Researcher: The target is KWG Leptospira, from Moraxella, possibly a single domain: MKIRISLNGEWRQLKKDGKYGVINKTGKVLIPFEYDSYLFPIAKGIFMIEVNGKYGAISDDGRVLIPIQYDFISEFYHDVAKVELNGETFYIDKQGNRLP

The starting nanobody, numbered sequentially along its chain, is: QVQLVETGGGLVQAGGSLRLSCVASGGTFSSYKMGWFRQAPGKERDFVAGIFIKHDYTYYQDSVKGRFTISRDNAKNTVYLQMNSLKPEDTAVYYCKATPESISWDSDDGVVWGRGTLVTVSS

Folding the sequences together gives this model.
């Protein structure tokens, strides 16, 4: 069984039956085991999710914050992430709202 | 049609360093997600580090973050994995993977694997 522990020990990422999920240090499931790819942390409590080469973001409370639709999503810097959709690059906030 | 060849593996003592190379041929890699995976004896193949070539954006498994660095040389169609502060737990066969950007990192569809290069870290 593959176990990946956060740098601060507050969460662990596991692969179970071919699917990635995240648990906290007491074993509570934070992100369900439904994702085919490693869930990269992209902000505190926020993980990148990927399905078939499309990207979104999920909170460590299990809610999808940014729908899976982008061809690329960066980490958040100062609450802003770069995304790409259909060849166009632009910026979004943590709620998925497009910024000017 | 893309082919991948890994080199740079070997035997090293704990605390040492190695640099792996993955040379791609037979196609362009500028639109690929390139990655390193490793398989320890008796274990499943596991993600180590990845790079979106188009965006020059890198990702790491937490256990290697700060110790390993993935980089690329587009002119040579080559991706590197610099491995520092090696530990016995890093012992594995290391594989290079080329994944089209439209395909999941862990998918077997439309992906290319290298043959692997063995890294052994002695205590």
């Amino acid at each position: 069984m593959k176990i990946r522990i956060s740098l601060n020990g507050e969460w662990r990422q596991l692969k179970k039956d071919g699917k990635y999920g995240v648990i906290n240090k007491t074993g509570k499931v934070l992100i369900p085991f439904e994702y085919d790819s490693y869930l990269f942390p992209i902000a505190k409590g926020i993980f990148m999710i990927e399905v078939n080469g499309k990207y979104g973001a999920i909170s460590d409370d299990g809610r999808v914050l940014i729908p899976i639709q982008y061809d690329f999503i960066s980490e958040f810097y100062h609450d802003v992430a770069k995304v790409e959709l259909n060849g166009e690059t632009f910026y979004i906030d943590k709620q998925g709202n497009r910024l000017p | 049609q893309v082919q991948l060849v890994e080199t740079g593996g070997g035997l090293v003592q704990a605390g040492g360093s190695l640099r792996l190379s993955c040379v791609a041929s037979g196609g362009t890699f500028s639109s690929y997600k390139m990655g390193w995976f490793r398989q320890a004896p008796g274990k499943e193949r596991d993600f180590v580090a990845g790079i979106f070539i188009k965006h020059d954006y890198t990702y790491y498994q937490d256990s290697v973050k700060g110790r390993f660095t993935i980089s690329r040389d587009n002119a040579k169609n080559t991706v590197y994995l610099q491995m520092n502060s090696l530990k016995p737990e890093d012992t594995a066969v290391y594989y290079c993977k080329a994944t089209p950007e439209s395909i999941s990192w862990d998918s077997d569809d439309g992906v290319v694997w290298g043959r692997g290069t063995l890294v052994t870290v002695s205590s």

Modeller: All structures and outcomes here are computed predictions, untested by experiment.

Researcher: The first trial makes Phe52Leu and Tyr59Arg in the binder's CDR2. Phe52 rests against target Tyr55 and Phe72; Tyr59 contacts target Phe40 and Met48 and hydrogen-bonds to Ile73's backbone. Is this a downgrade?

Modeller: Yes, a predicted downgrade. No reliable pose emerges, perhaps because two rings leave a hydrophobic surface.

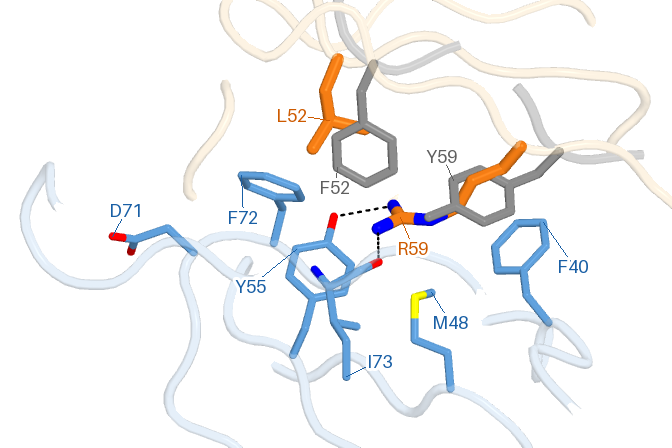
Phe52Leu and Tyr59Arg, with old side chains gray, new ones orange, and target residues including Phe40 and Phe72 blue. Throughout, dashed lines are the polar contacts of just the one model drawn; the text follows the consensus of the predictions, so the two can differ.

Researcher: In CDR3, Ser104 hydrogen-bonds to target Glu50 and Asn52, while Asp106 pairs with target Lys15 and Tyr20. Should I expect Ser104Gly with Asp106Trp to boost binding?

Modeller: Yes, a large boost is predicted, making this the running best. The binder shifts, and Trp106 lies against target Tyr38, Phe40 and Glu50, its backbone bonding to Glu50. Gly104 makes little contact. Covering that aromatic patch plausibly helps, though neither mutation is isolated.

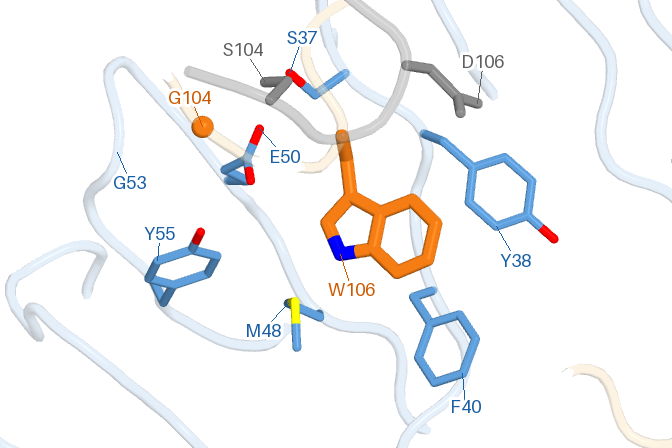
Ser104Gly and Asp106Trp near target Tyr38, Phe40 and Glu50, with the old binder overlaid on the new pose.

Researcher: Phe52 still meets target Tyr55 and Phe72, and Gly104 grazes target Glu50, Gly53 and Tyr55. Is Phe52Met with Gly104Met worth pursuing?

Modeller: No, predicted binding is far worse. Without a dependable pose, ring loss and crowding at 104 are only guesses.

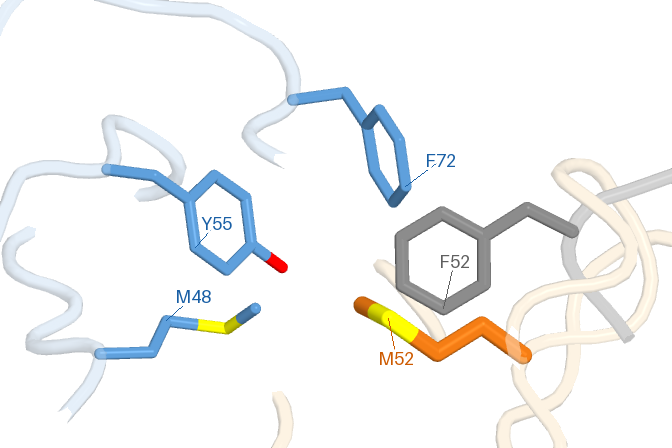
Phe52Met beside target Met48, Tyr55 and Phe72.

Researcher: Could Phe52Met with Tyr59Arg, replacing the rings against target Phe72 and Phe40, give a tighter hold?

Modeller: No, the modelled hold is much looser. Both replacements keep their hydrophobic neighbours, but the pose moves, losing the bond to target Ile73 and binder Tyr57's bonds to the target's Glu75 and Tyr77 side chains. Flexible chains may position CDR2 less well than rings.

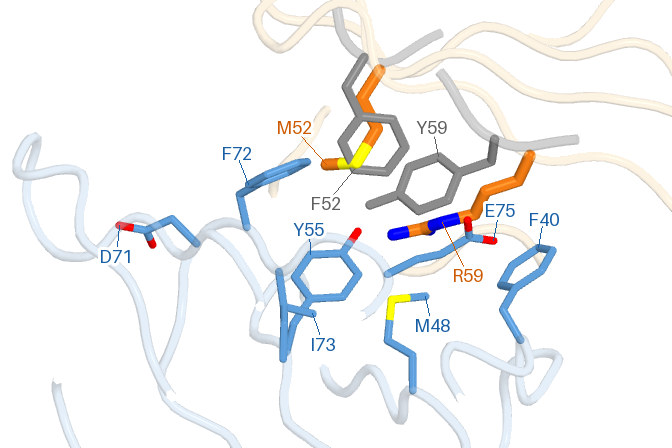
Phe52Met and Tyr59Arg among target Phe40, Met48, Tyr55 and Phe72.

Researcher: Gly104 only brushes the target around Glu50. Does Gly104Asn bind more tightly or more loosely than the running best?

Modeller: Neither; it is predicted to bind about as well, so glycine stays. Asn104 contacts target Glu50 and bonds to the Asn52 and Gly53 backbones, but binder Ser107 loses its bond to Glu50, possibly cancelling the gain.

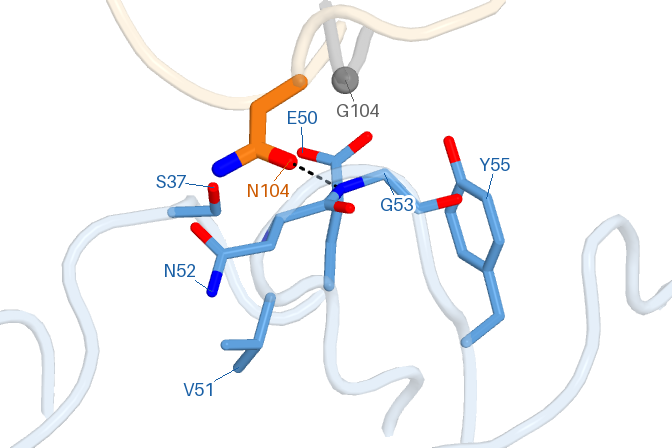
Gly104Asn beside target Glu50, Asn52 and Gly53.

Researcher: Tyr59 touches target Phe40, Met48 and Glu75 and bonds to Ile73. Is Tyr59Phe a downgrade?

Modeller: Yes, a computed downgrade. Phe59 keeps only Phe40, and binder Tyr57 loses target Tyr77. The hydroxyl probably anchors the ring to the target's backbone.

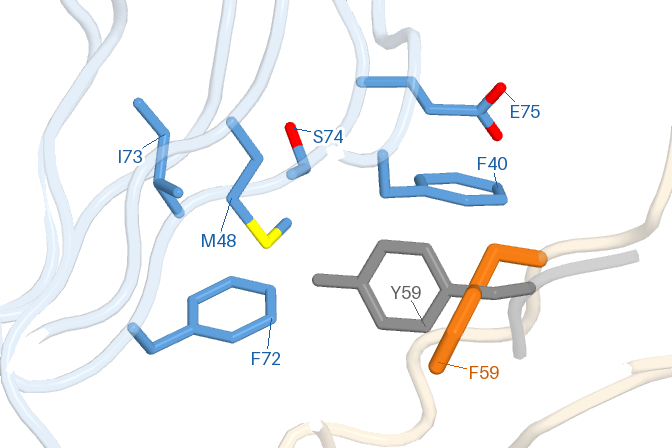
Tyr59Phe near target Phe40, Met48 and Ile73.

Researcher: In CDR2, His55 and Tyr57 both touch target Phe72. His55 bonds to target Glu84, and Tyr57 to Glu75 and Tyr77. Should I expect a boost from His55Tyr with Tyr57Asn?

Modeller: No, expect a steep decline. The new tyrosine preserves histidine's contacts, but Asn57 keeps only Phe72, and binder Lys54 loses its salt bridge to Glu84. Asparagine may be too short to reach Tyr57's polar partners.

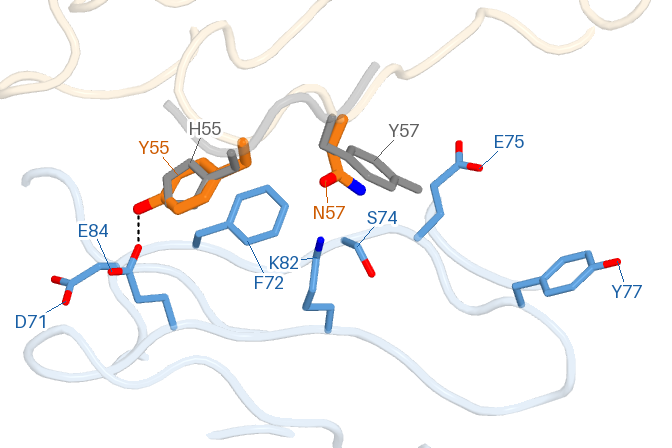
His55Tyr and Tyr57Asn near target Phe72, Glu75 and Glu84.

Researcher: Is His55Asp with Gly104Ile worth pursuing, given His55's bond to target Glu84 and Gly104's light contact with target Glu50?

Modeller: No, it is predicted to bind far worse, with no trustworthy pose. Aspartate could repel Glu84, and branched isoleucine could crowd CDR3.

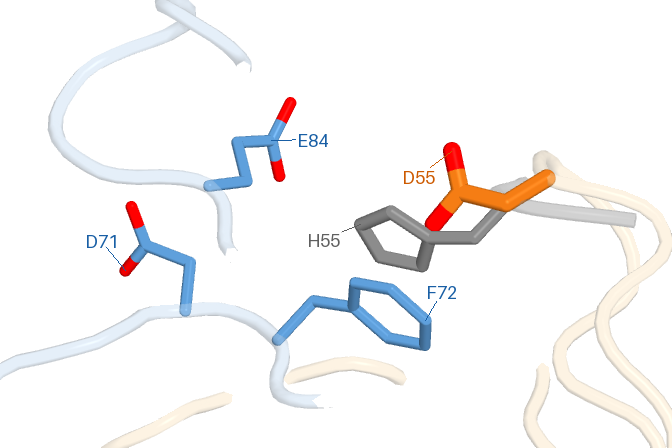
His55Asp near target Asp71, Phe72 and Glu84, overlaid on the earlier design's pose.

Researcher: Lys33 in CDR1 just reaches target Tyr55. Could Lys33Gly tighten the hold?

Modeller: No, a looser hold is predicted. Gly33 makes no lasting contact. So small a contact loss explains little; lysine may also support the binder's loops.

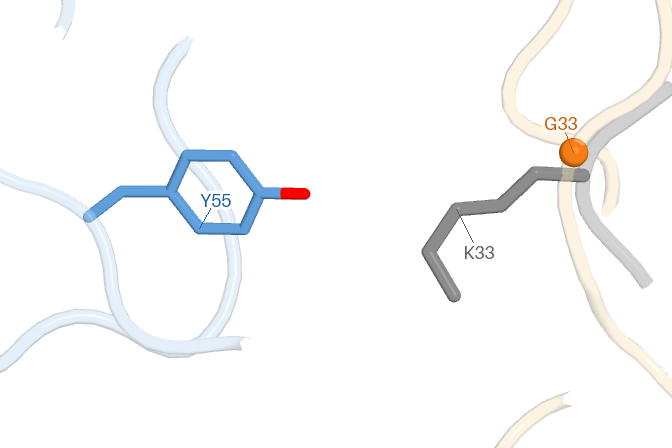
Lys33Gly near target Tyr55.

Researcher: In CDR3, Ser107's backbone bonds to target Glu50. Does Ser107Asn bind more tightly or more loosely?

Modeller: About equally, by prediction, so serine stays. Asn107 keeps that bond and adds one to target Asp36's backbone, which may merely replace a bond to water.

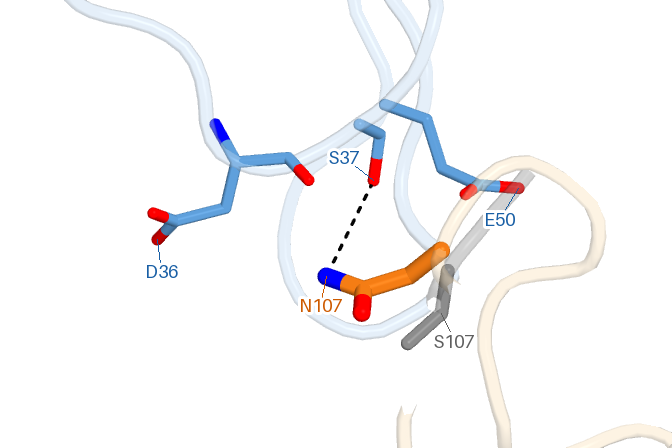
Ser107Asn beside target Asp36, Ser37 and Glu50.

Researcher: Ile103 in CDR3 has no consistent target contact. Is Ile103Arg a downgrade?

Modeller: No, a predicted upgrade, and the new running best. Arg103 only skims target Gly53, while binder Lys33 gains a bond to target Tyr55 and Trp106 reaches target Met48. Binder Glu101 also comes near the like-charged target Glu84. The benefit may be indirect, or reflect positive charge near an acidic surface.

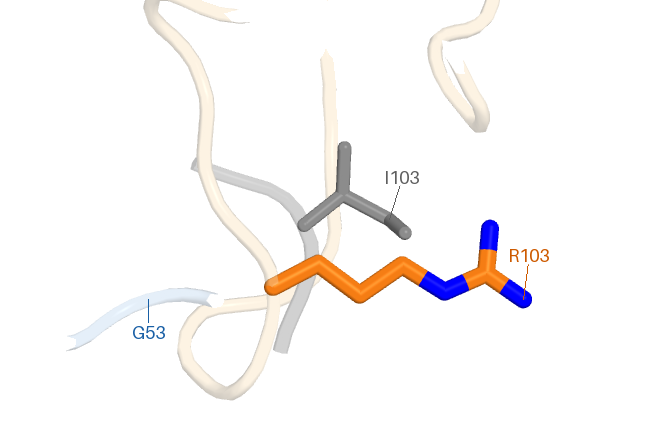
Ile103Arg near target Gly53.

Researcher: Tyr57 bonds twice to target Glu75. Asp108 in CDR3 forms a salt bridge with target Lys15 and bonds to Tyr20. Should I expect Tyr57Phe with Asp108Glu to boost binding?

Modeller: No, expect a large decline. The binder shifts; Phe57 still touches target Phe72 and Ser74 but loses both bonds, and Glu108 finds no stable partner. The hydroxyl and the acid's exact reach may both matter.

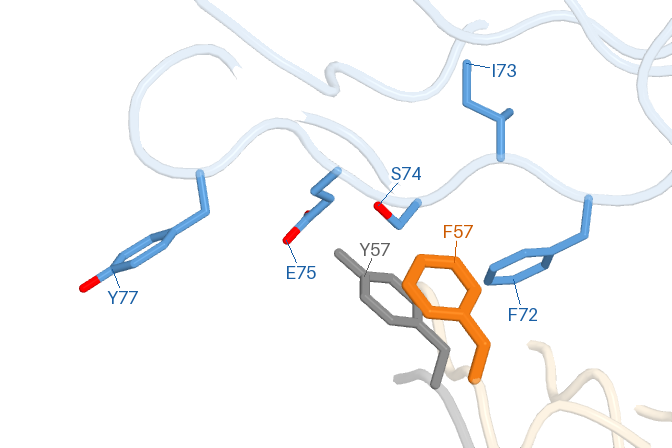
Tyr57Phe beside target Phe72, Ser74 and Glu75.

Researcher: Is His55Tyr with Asp108Gly worth pursuing? These positions engage target Glu84 and Lys15, respectively.

Modeller: No, computed binding is far worse. The tyrosine again preserves histidine's contacts, but Gly108 disengages and binder Trp106 loses its backbone bond to target Tyr38. Losing the salt bridge is a plausible cause, though tyrosine may contribute.

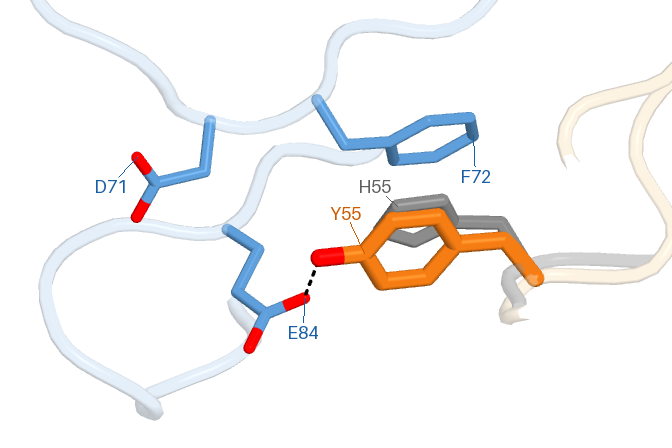
His55Tyr beside target Asp71, Phe72 and Glu84.

Researcher: Could Phe52Val with Asp108Leu tighten the hold? Phe52 sits against target Tyr55 and Phe72, and Asp108 pairs with target Lys15 and Tyr20.

Modeller: No, the predicted hold is far looser. Val52 reaches only Phe72, Leu108 has no steady partner, and CDR3 loses backbone bonds to target Tyr38 and Glu50. Reduced packing and lost charge probably combine.

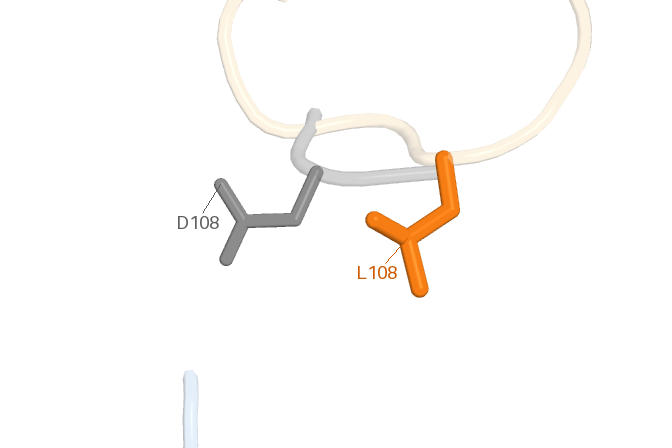
Asp108Leu, with the old binder overlaid on the new pose and no target residue near enough to draw.

Researcher: Tyr59 meets target Phe40, Met48 and Ile73, and Ser107 bonds to target Glu50. Does Tyr59Leu with Ser107Gln bind more tightly or more loosely?

Modeller: More loosely, as modelled. In an altered pose, Leu59 retains only Phe40, and Gln107 bonds to target Asn52 instead of Glu50. This again suggests an anchoring role for tyrosine.

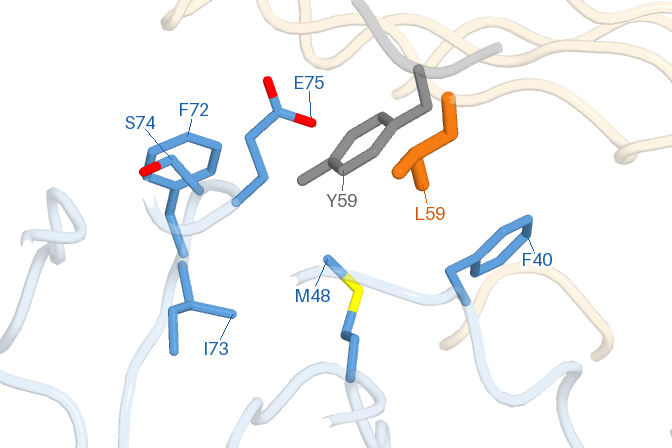
Tyr59Leu near target Phe40, Met48 and Ile73.

Researcher: Thr58 in CDR2 grazes target Glu75, as Arg103 does target Gly53. Is Thr58Pro with Arg103Asn a downgrade?

Modeller: Yes, a large predicted downgrade. Neither replacement makes much contact, the binder moves, and Trp106 loses its backbone bonds to target Tyr38 and Glu50. Proline may distort the backbone between binder Tyr57 and Tyr59, while arginine's benefit is presumably lost.

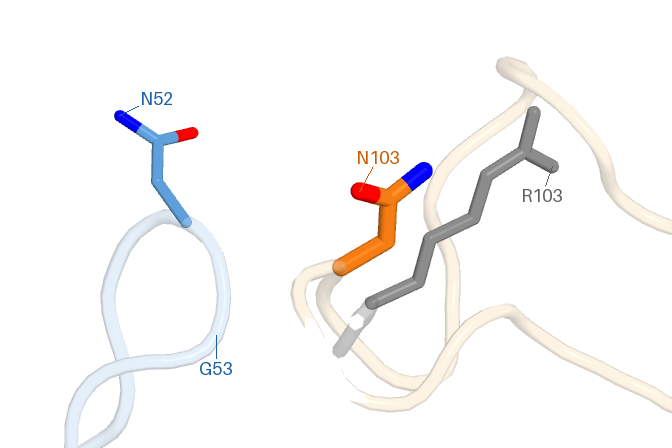
Arg103Asn near target Asn52 and Gly53.

Researcher: Tyr59 covers target Phe40 and Met48, while Ser102 in CDR3 brushes target Asn52 and Gly53. Should I expect a boost from Tyr59Asp with Ser102Asn?

Modeller: No, expect a sharp decline. There is no reliable pose to interpret, but a short acid probably suits that hydrophobic patch poorly.

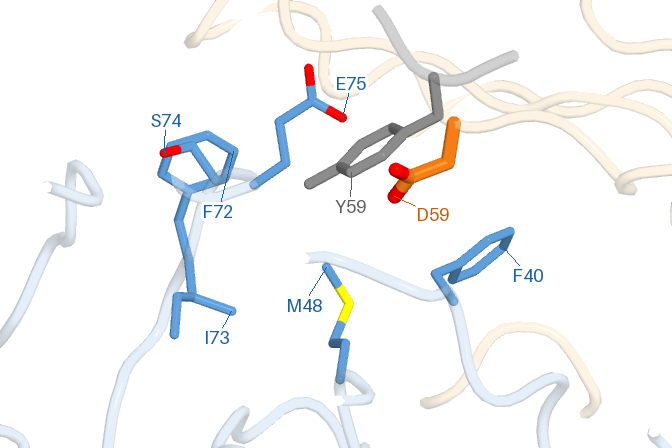
Tyr59Asp near target Phe40, Met48 and Ile73.

Researcher: Gly104 lightly touches target Glu50, Asn52 and Gly53, and neighbouring Trp105 bonds to Glu50 through its backbone. Is Gly104Asn with Trp105Phe worth pursuing?

Modeller: Yes, it is predicted to bind better and becomes the running best. Asn104 contacts Glu50 and bonds to the Asn52 and Gly53 backbones, while Phe105 keeps the backbone bond. Gly104Asn alone is neutral in the earlier design, so the smaller ring may help, or asparagine may benefit from having Phe105 or Arg103 beside it.

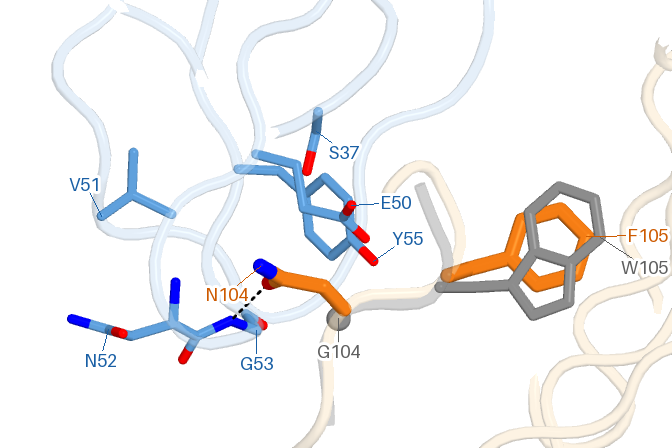
Gly104Asn and Trp105Phe near target Glu50, Asn52 and Gly53.

Researcher: Lys33 bonds to target Tyr55, and Phe105's backbone to target Glu50. Could Lys33Leu with Phe105Leu tighten the hold?

Modeller: No, a much looser hold is expected. Both leucines merely graze target Tyr55, Asn104 loses both its bonds, and Trp106 loses its bond to Glu50. The lysine and the ring may help hold CDR3 in shape.

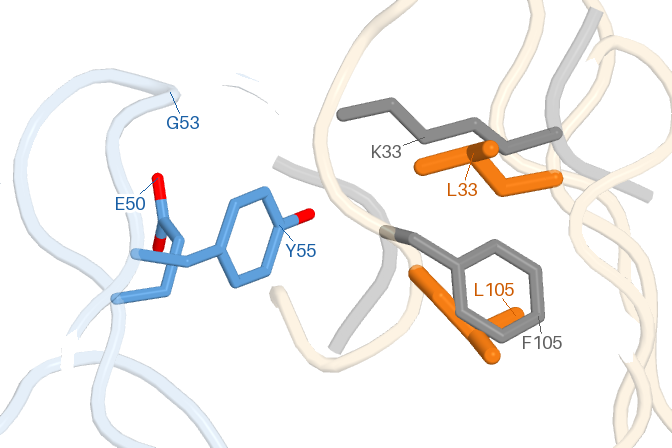
Lys33Leu and Phe105Leu near target Glu50, Gly53 and Tyr55.

Researcher: Which design is best overall?

Modeller: The one carrying Ile103Arg, Ser104Asn, Trp105Phe and Asp106Trp, predicted to bind far better than the start: QVQLVETGGGLVQAGGSLRLSCVASGGTFSSYKMGWFRQAPGKERDFVAGIFIKHDYTYYQDSVKGRFTISRDNAKNTVYLQMNSLKPEDTAVYYCKATPESRNFWSDDGVVWGRGTLVTVSS

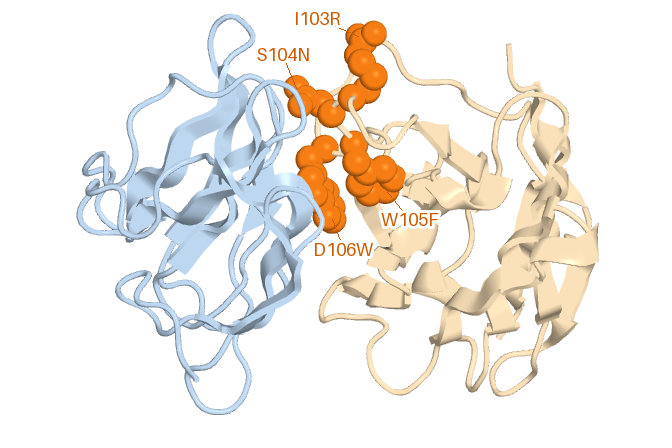
The final complex, with the target pale blue, the binder pale orange, and side chains that differ from the start as orange spheres.

Researcher: What does this target want from a binder?

Modeller: The predictions favor aromatic residues over its hydrophobic surface, secured by hydrogen bonds. In CDR2, that means Phe52, His55 and Tyr57 around target Phe72, and Tyr59 on target Phe40 and Met48, with its hydroxyl bonded to Ile73.

In CDR3, they favor arginine at 103, glycine or asparagine at 104, a ring at 105, and Trp106 across target Tyr38, Phe40 and Met48. Around these, binder Lys33 bonds to target Tyr55, Lys54 pairs with target Glu84, and Asp108 with target Lys2 and Lys15.

Single mutations argue against removing the binder's Tyr59 hydroxyl or Lys33 side chain. Paired mutations, where blame is less certain, argue against non-aromatic residues at 52 or 105, an acid at 55, proline at 58, bulky hydrophobic residues at 104, and replacing Tyr57 or Asp108, even with close chemical relatives.